Client: My target is tubulin-specific chaperone A from Araneoidea, possibly one domain of it: MVYCCKIDEITRITKEVYYYEKEVVREKQRLEKLKNEGKDEYVLKNQEEVIRESARMVPYCMNELQAAYTELKALLESESNLSETEEYQTSTTILKDAGALLAQ

My starting nanobody is: EVQLVESGGGVVQPGGSLRLSCAASGFTLSNSSVYWYRQAAGIERELIARIHEGGATFYVDSVKGRFTISRDNSENTMYLQMNSLRAEDTGLYYCAAVDFTSDDPRGAHYWGQGTLVTVSS

Where do they meet?

Consultant: On a helical surface where target Y19, Y20, M57 and Y60 lie among many charged residues. All structures and outcomes here are computed rather than measured. Numbering is sequential along each chain, and changes are always to the binder.

Client: Trial 1 makes R50->H and Y59->I in CDR2. R50 forms salt bridges with target E23 and E53; Y59 has no lasting contact. Does this raise binding?

Consultant: It doesn't; predicted binding is flat. H50 hydrogen-bonds to target Y20 and E53 and rests against Y20 and M57, perhaps offsetting the lost bridges. I59 stays uninvolved. The starting design remains the template, our best so far.

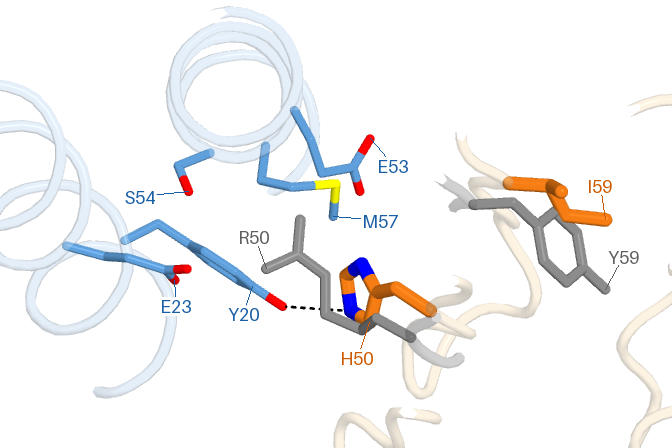
R50->H and Y59->I with target Y20, E23, E53 and M57; old side chains are gray, new ones orange, target residues blue. The close-ups each come from a single predicted structure, whose polar contacts are dashed; the text counts only contacts that most of the models share.

Client: Trial 2 makes T101->D in CDR3, where threonine grazes target R12 and K15. Improvement or regression?

Consultant: Neither; it is predicted to perform on par. D101 gains a salt bridge to target R12, apparently insufficient alone.

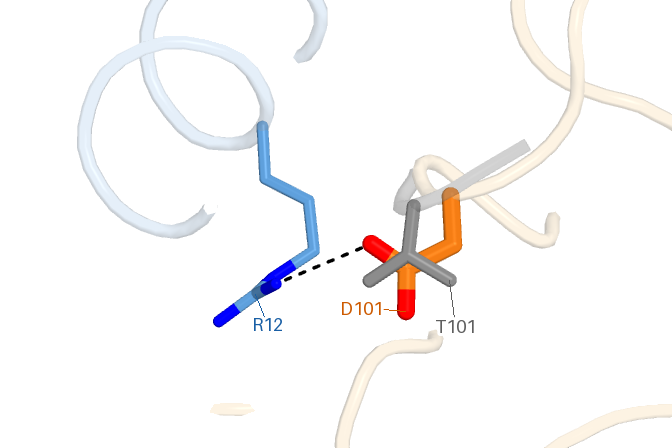
T101->D with target R12.

Client: Trial 3 combines T101->D with R106->D, also in CDR3. R106 sits near the likewise positive target K22. Stronger or weaker?

Consultant: Stronger, by prediction, and both changes enter the template. D101 pairs with target R12, and D106 with target K22. Since T101->D alone is neutral, turning repulsion into attraction at 106 probably makes the difference, possibly with help from D101.

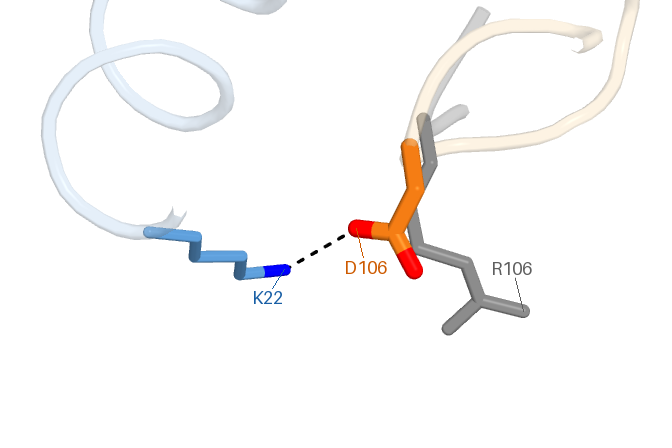
R106->D with target K22.

Client: Trial 4 makes D104->V in CDR3, where aspartate brushes target K15. What happens to complex formation?

Consultant: It is predicted to be unaffected. Valine also only brushes that lysine, suggesting a peripheral position.

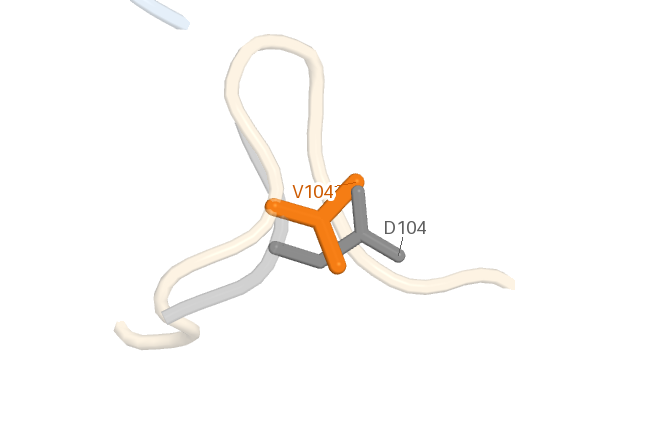
D104->V, with no target residue near enough to draw.

Client: Trial 5 makes R50->T, replacing the bridging arginine, and A56->V, where CDR2 meets target Y60. True or false: binding strengthens.

Consultant: False; modelled binding is essentially unchanged. T50 loses regular contact, while V56 still meets target Y60. Binder H52 gains hydrogen bonds to target Y20 and E53, which may compensate.

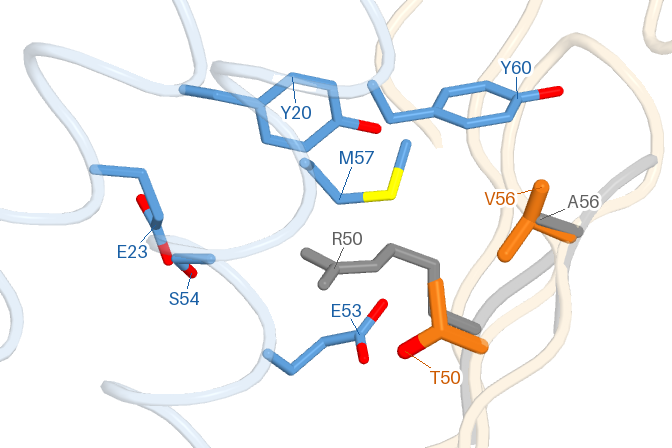
R50->T and A56->V with target E23, E53 and Y60.

Client: Trial 6 pairs R50->G with S102->R in CDR3. S102 has a backbone hydrogen bond with target K15. Would you anticipate poorer binding?

Consultant: Yes, far weaker binding is predicted, with no reliable placement to inspect. Other trials tolerate losing R50's bridges, so glycine may loosen the binder, or target K15 may repel R102. Neither change is isolated.

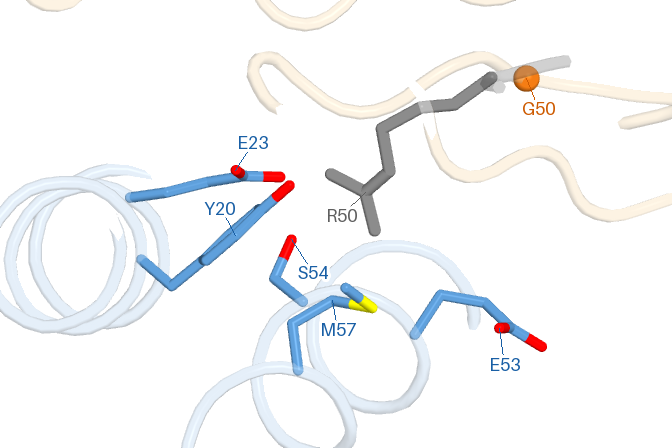
R50->G with target Y20, E23 and E53.

Client: Trial 7 makes A56->I, enlarging the alanine against target Y60. Does that raise binding?

Consultant: It doesn't; computed binding is flat. I56 meets the same tyrosine while binder H52 shifts from target E16 and Y60 toward Y20, perhaps an even trade.

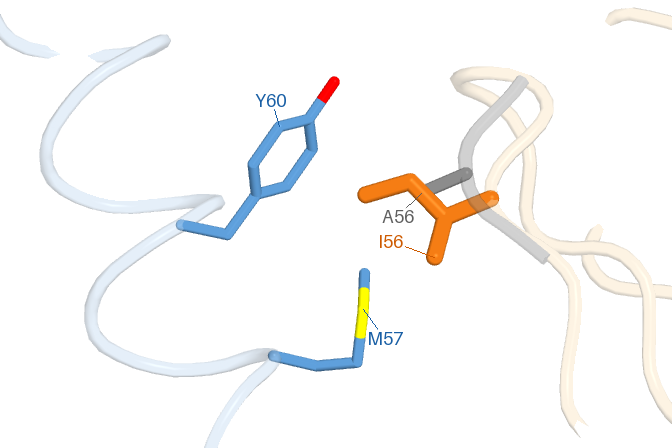
A56->I with target M57 and Y60.

Client: Trial 8 makes F58->N in CDR2 and P105->E in CDR3. F58 lies against target E49 and E53; P105 skims target K15. Improvement or regression?

Consultant: A predicted regression. N58 touches only target E53, and E105 remains marginal. Losing aromatic surface or proline's rigidity could each be responsible.

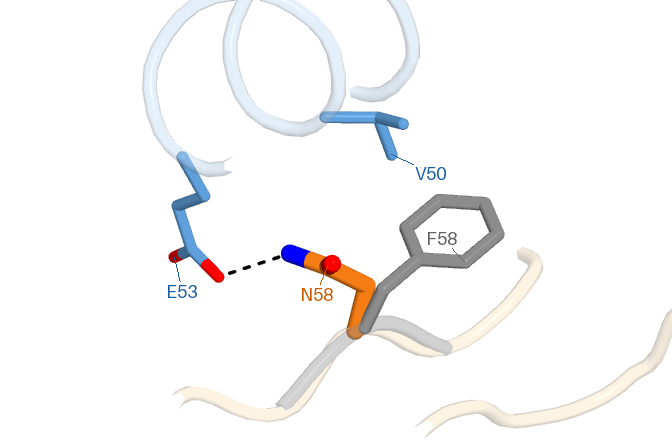
F58->N with target V50 and E53, the old binder laid onto the new pose.

Client: Trial 9 makes F100->N in CDR3. The ring nestles among target R12, K15, E16 and Y19. Stronger or weaker?

Consultant: Far weaker in the prediction, which yields no trustworthy arrangement. Small, polar asparagine presumably cannot replace a ring covering the tyrosine and the carbon stems of those charged residues.

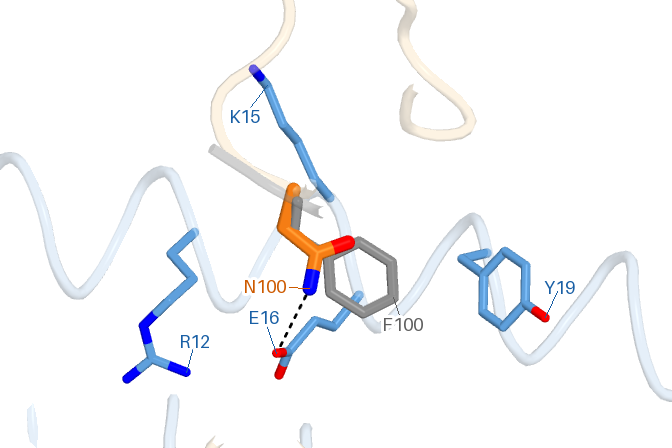
F100->N with target R12, K15, E16 and Y19.

Client: Trial 10 makes A56->L beside target Y60, and H109->E, where CDR3 leans on target Y19. What is your forecast?

Consultant: Complex formation is predicted to be unaffected. L56 keeps its contact, E109 scarcely reaches target Y19, and binder Y35 loses its hydrogen bond there. Those lost contacts seem dispensable.

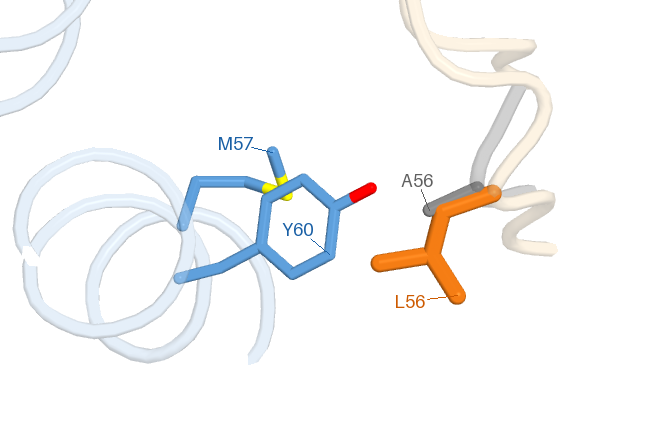
A56->L with target M57 and Y60.

Client: Trial 11 makes Y35->I in CDR1 and D104->W. Y35 hydrogen-bonds to target Y19; D104 grazes target K15. True or false: binding strengthens.

Consultant: False; expected binding hardly moves. Both new residues only skim those partners. Binder D106 settles against target Y18, Y19 and K22, possibly compensating.

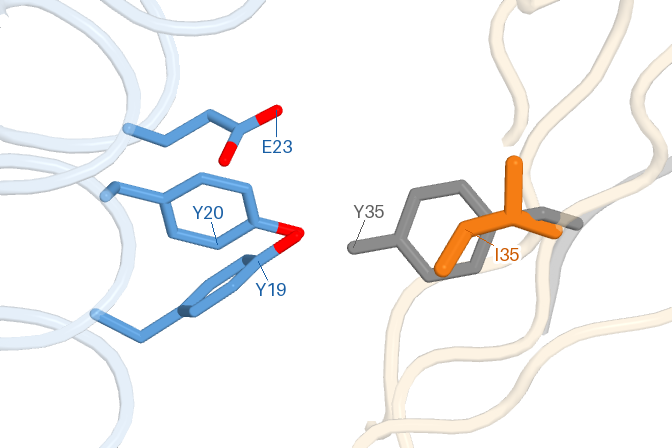
Y35->I with target Y19, Y20 and E23.

Client: Trial 12 makes Y59->K, at a position without lasting contact, and F100->H, amid target R12, K15, E16 and Y19. Would you anticipate poorer binding?

Consultant: Yes, weaker binding is predicted. K59 stays uninvolved, H100 retains only target Y19, and binder R50 and D101 each lose a salt bridge. The smaller, more polar ring is the likelier cause, consistent with trial 9, though K59 may contribute.

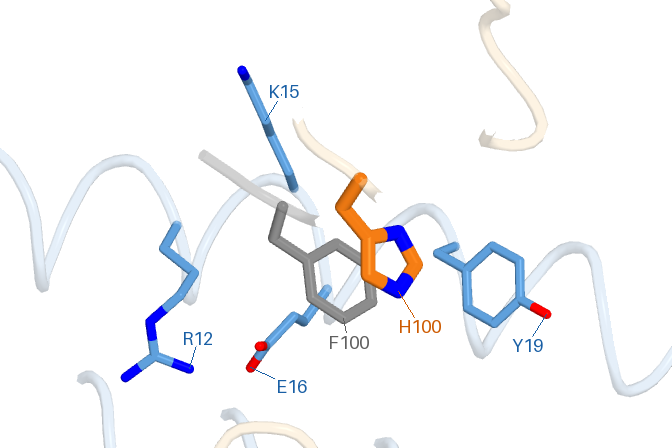
F100->H with target R12, K15, E16 and Y19.

Client: Trial 13 makes E53->R in CDR2, plus A56->I beside target Y60. Binder E53 bridges to target R12 but sits against the negative E16. Does this raise binding?

Consultant: It does, by prediction, and both changes join the template. R53 bridges to target E16 and E64 while lying along R12. I56 keeps its contact. As A56->I alone is neutral, better charge matching at 53 probably drives the gain.

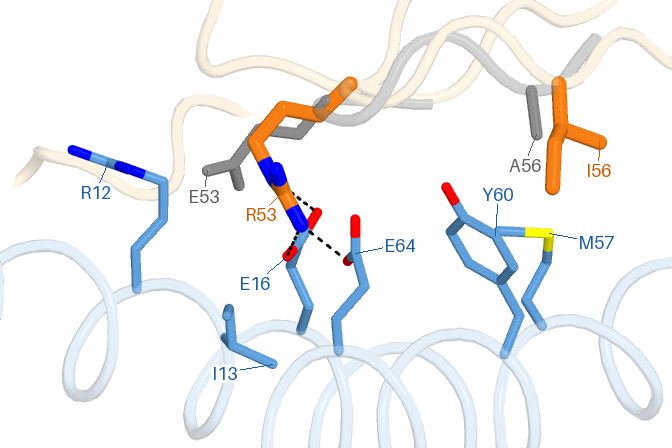
E53->R and A56->I with target R12, E16, Y60 and E64.

Client: Trial 14 makes Y35->N and, in CDR3, V98->I. Both original residues contact target Y19. Improvement or regression?

Consultant: Neither; it is modelled on par with the template. N35 disengages while I98 stays against target Y19, again suggesting that Y35's hydrogen bond is optional.

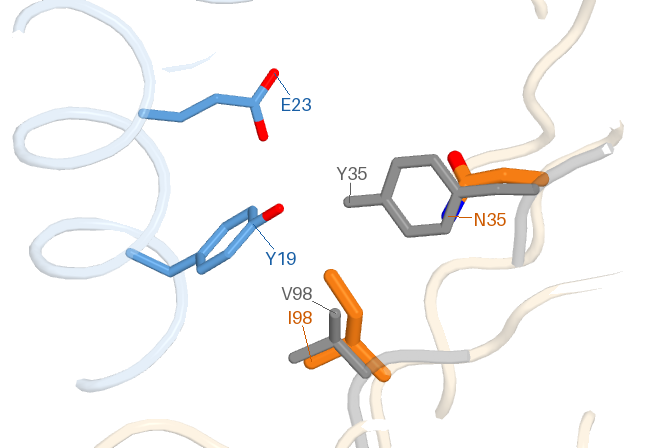
Y35->N and V98->I with target Y19 and E23.

Client: Trial 15 makes N31->D and V34->N in CDR1. N31 rests on target R12; V34 has no consistent contact. Stronger or weaker?

Consultant: Weaker, as computed, although D31 adds a salt bridge to target R12. The contacts don't explain this. N34 remains off the interface, where its polarity might disturb the binder's core.

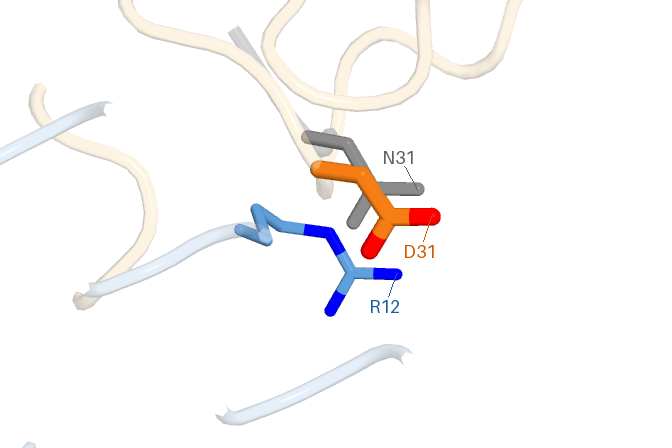
N31->D with target R12.

Client: Trial 16 makes Y35->I and S102->D, at positions hydrogen-bonded to target Y19 and K15 respectively. How does complex formation respond?

Consultant: It is predicted to stay much the same. I35 just grazes target Y19. D102 keeps the backbone bond but adds no salt bridge, perhaps explaining why its charge brings no evident benefit.

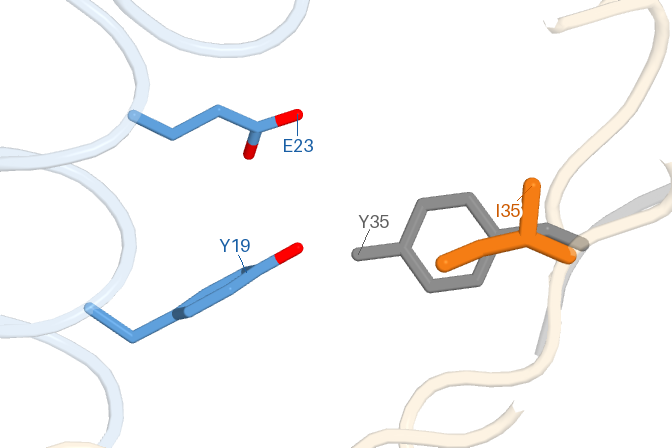
Y35->I with target Y19 and E23.

Client: Trial 17 makes S33->I in CDR1, where serine hydrogen-bonds to target Y20. Would you anticipate poorer binding?

Consultant: No; better binding is predicted, and the change is kept. I33 lies against both target Y19 and Y20. Covering two aromatic rings with a nonpolar side chain likely outweighs the lost hydrogen bond.

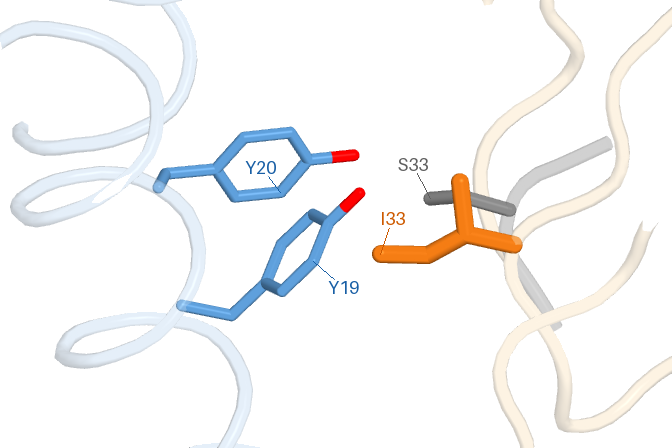
S33->I with target Y19 and Y20.

Client: Which design is best overall?

Consultant: The one carrying S33->I, E53->R, A56->I, T101->D and R106->D: EVQLVESGGGVVQPGGSLRLSCAASGFTLSNSIVYWYRQAAGIERELIARIHRGGITFYVDSVKGRFTISRDNSENTMYLQMNSLRAEDTGLYYCAAVDFDSDDPDGAHYWGQGTLVTVSS

Its predicted binding is far better than the starting design's, with moderate confidence in the modelled interface.

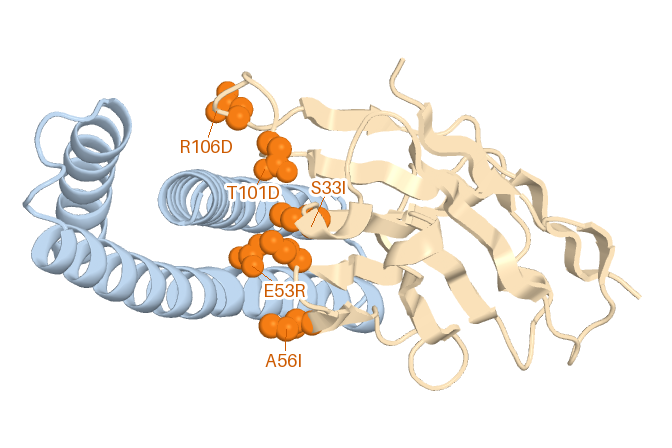
The final complex, with target pale blue, binder pale orange and changed side chains as orange spheres.

Client: What does this target want from a binder?

Consultant: The predictions favor a nonpolar centre surrounded by matched charges. Binder F100 and I33 cover the patch around target Y19 and Y20, with H52 alongside. Positive R53 suits target E16 and E64, while negative D106 suits target K22, accompanied by D101 opposite target R12. Binder position 56 accepts several aliphatic side chains, and 35 and 104 appear tolerant.

They argue against smaller, polar residues at binder 100 and a positive charge facing target K22. Paired changes also suggest keeping V34, F58 and P105 and avoiding R50->G with S102->R, though individual blame is uncertain. An extra salt bridge alone need not help; the favored charge reversals also relieve an existing repulsion.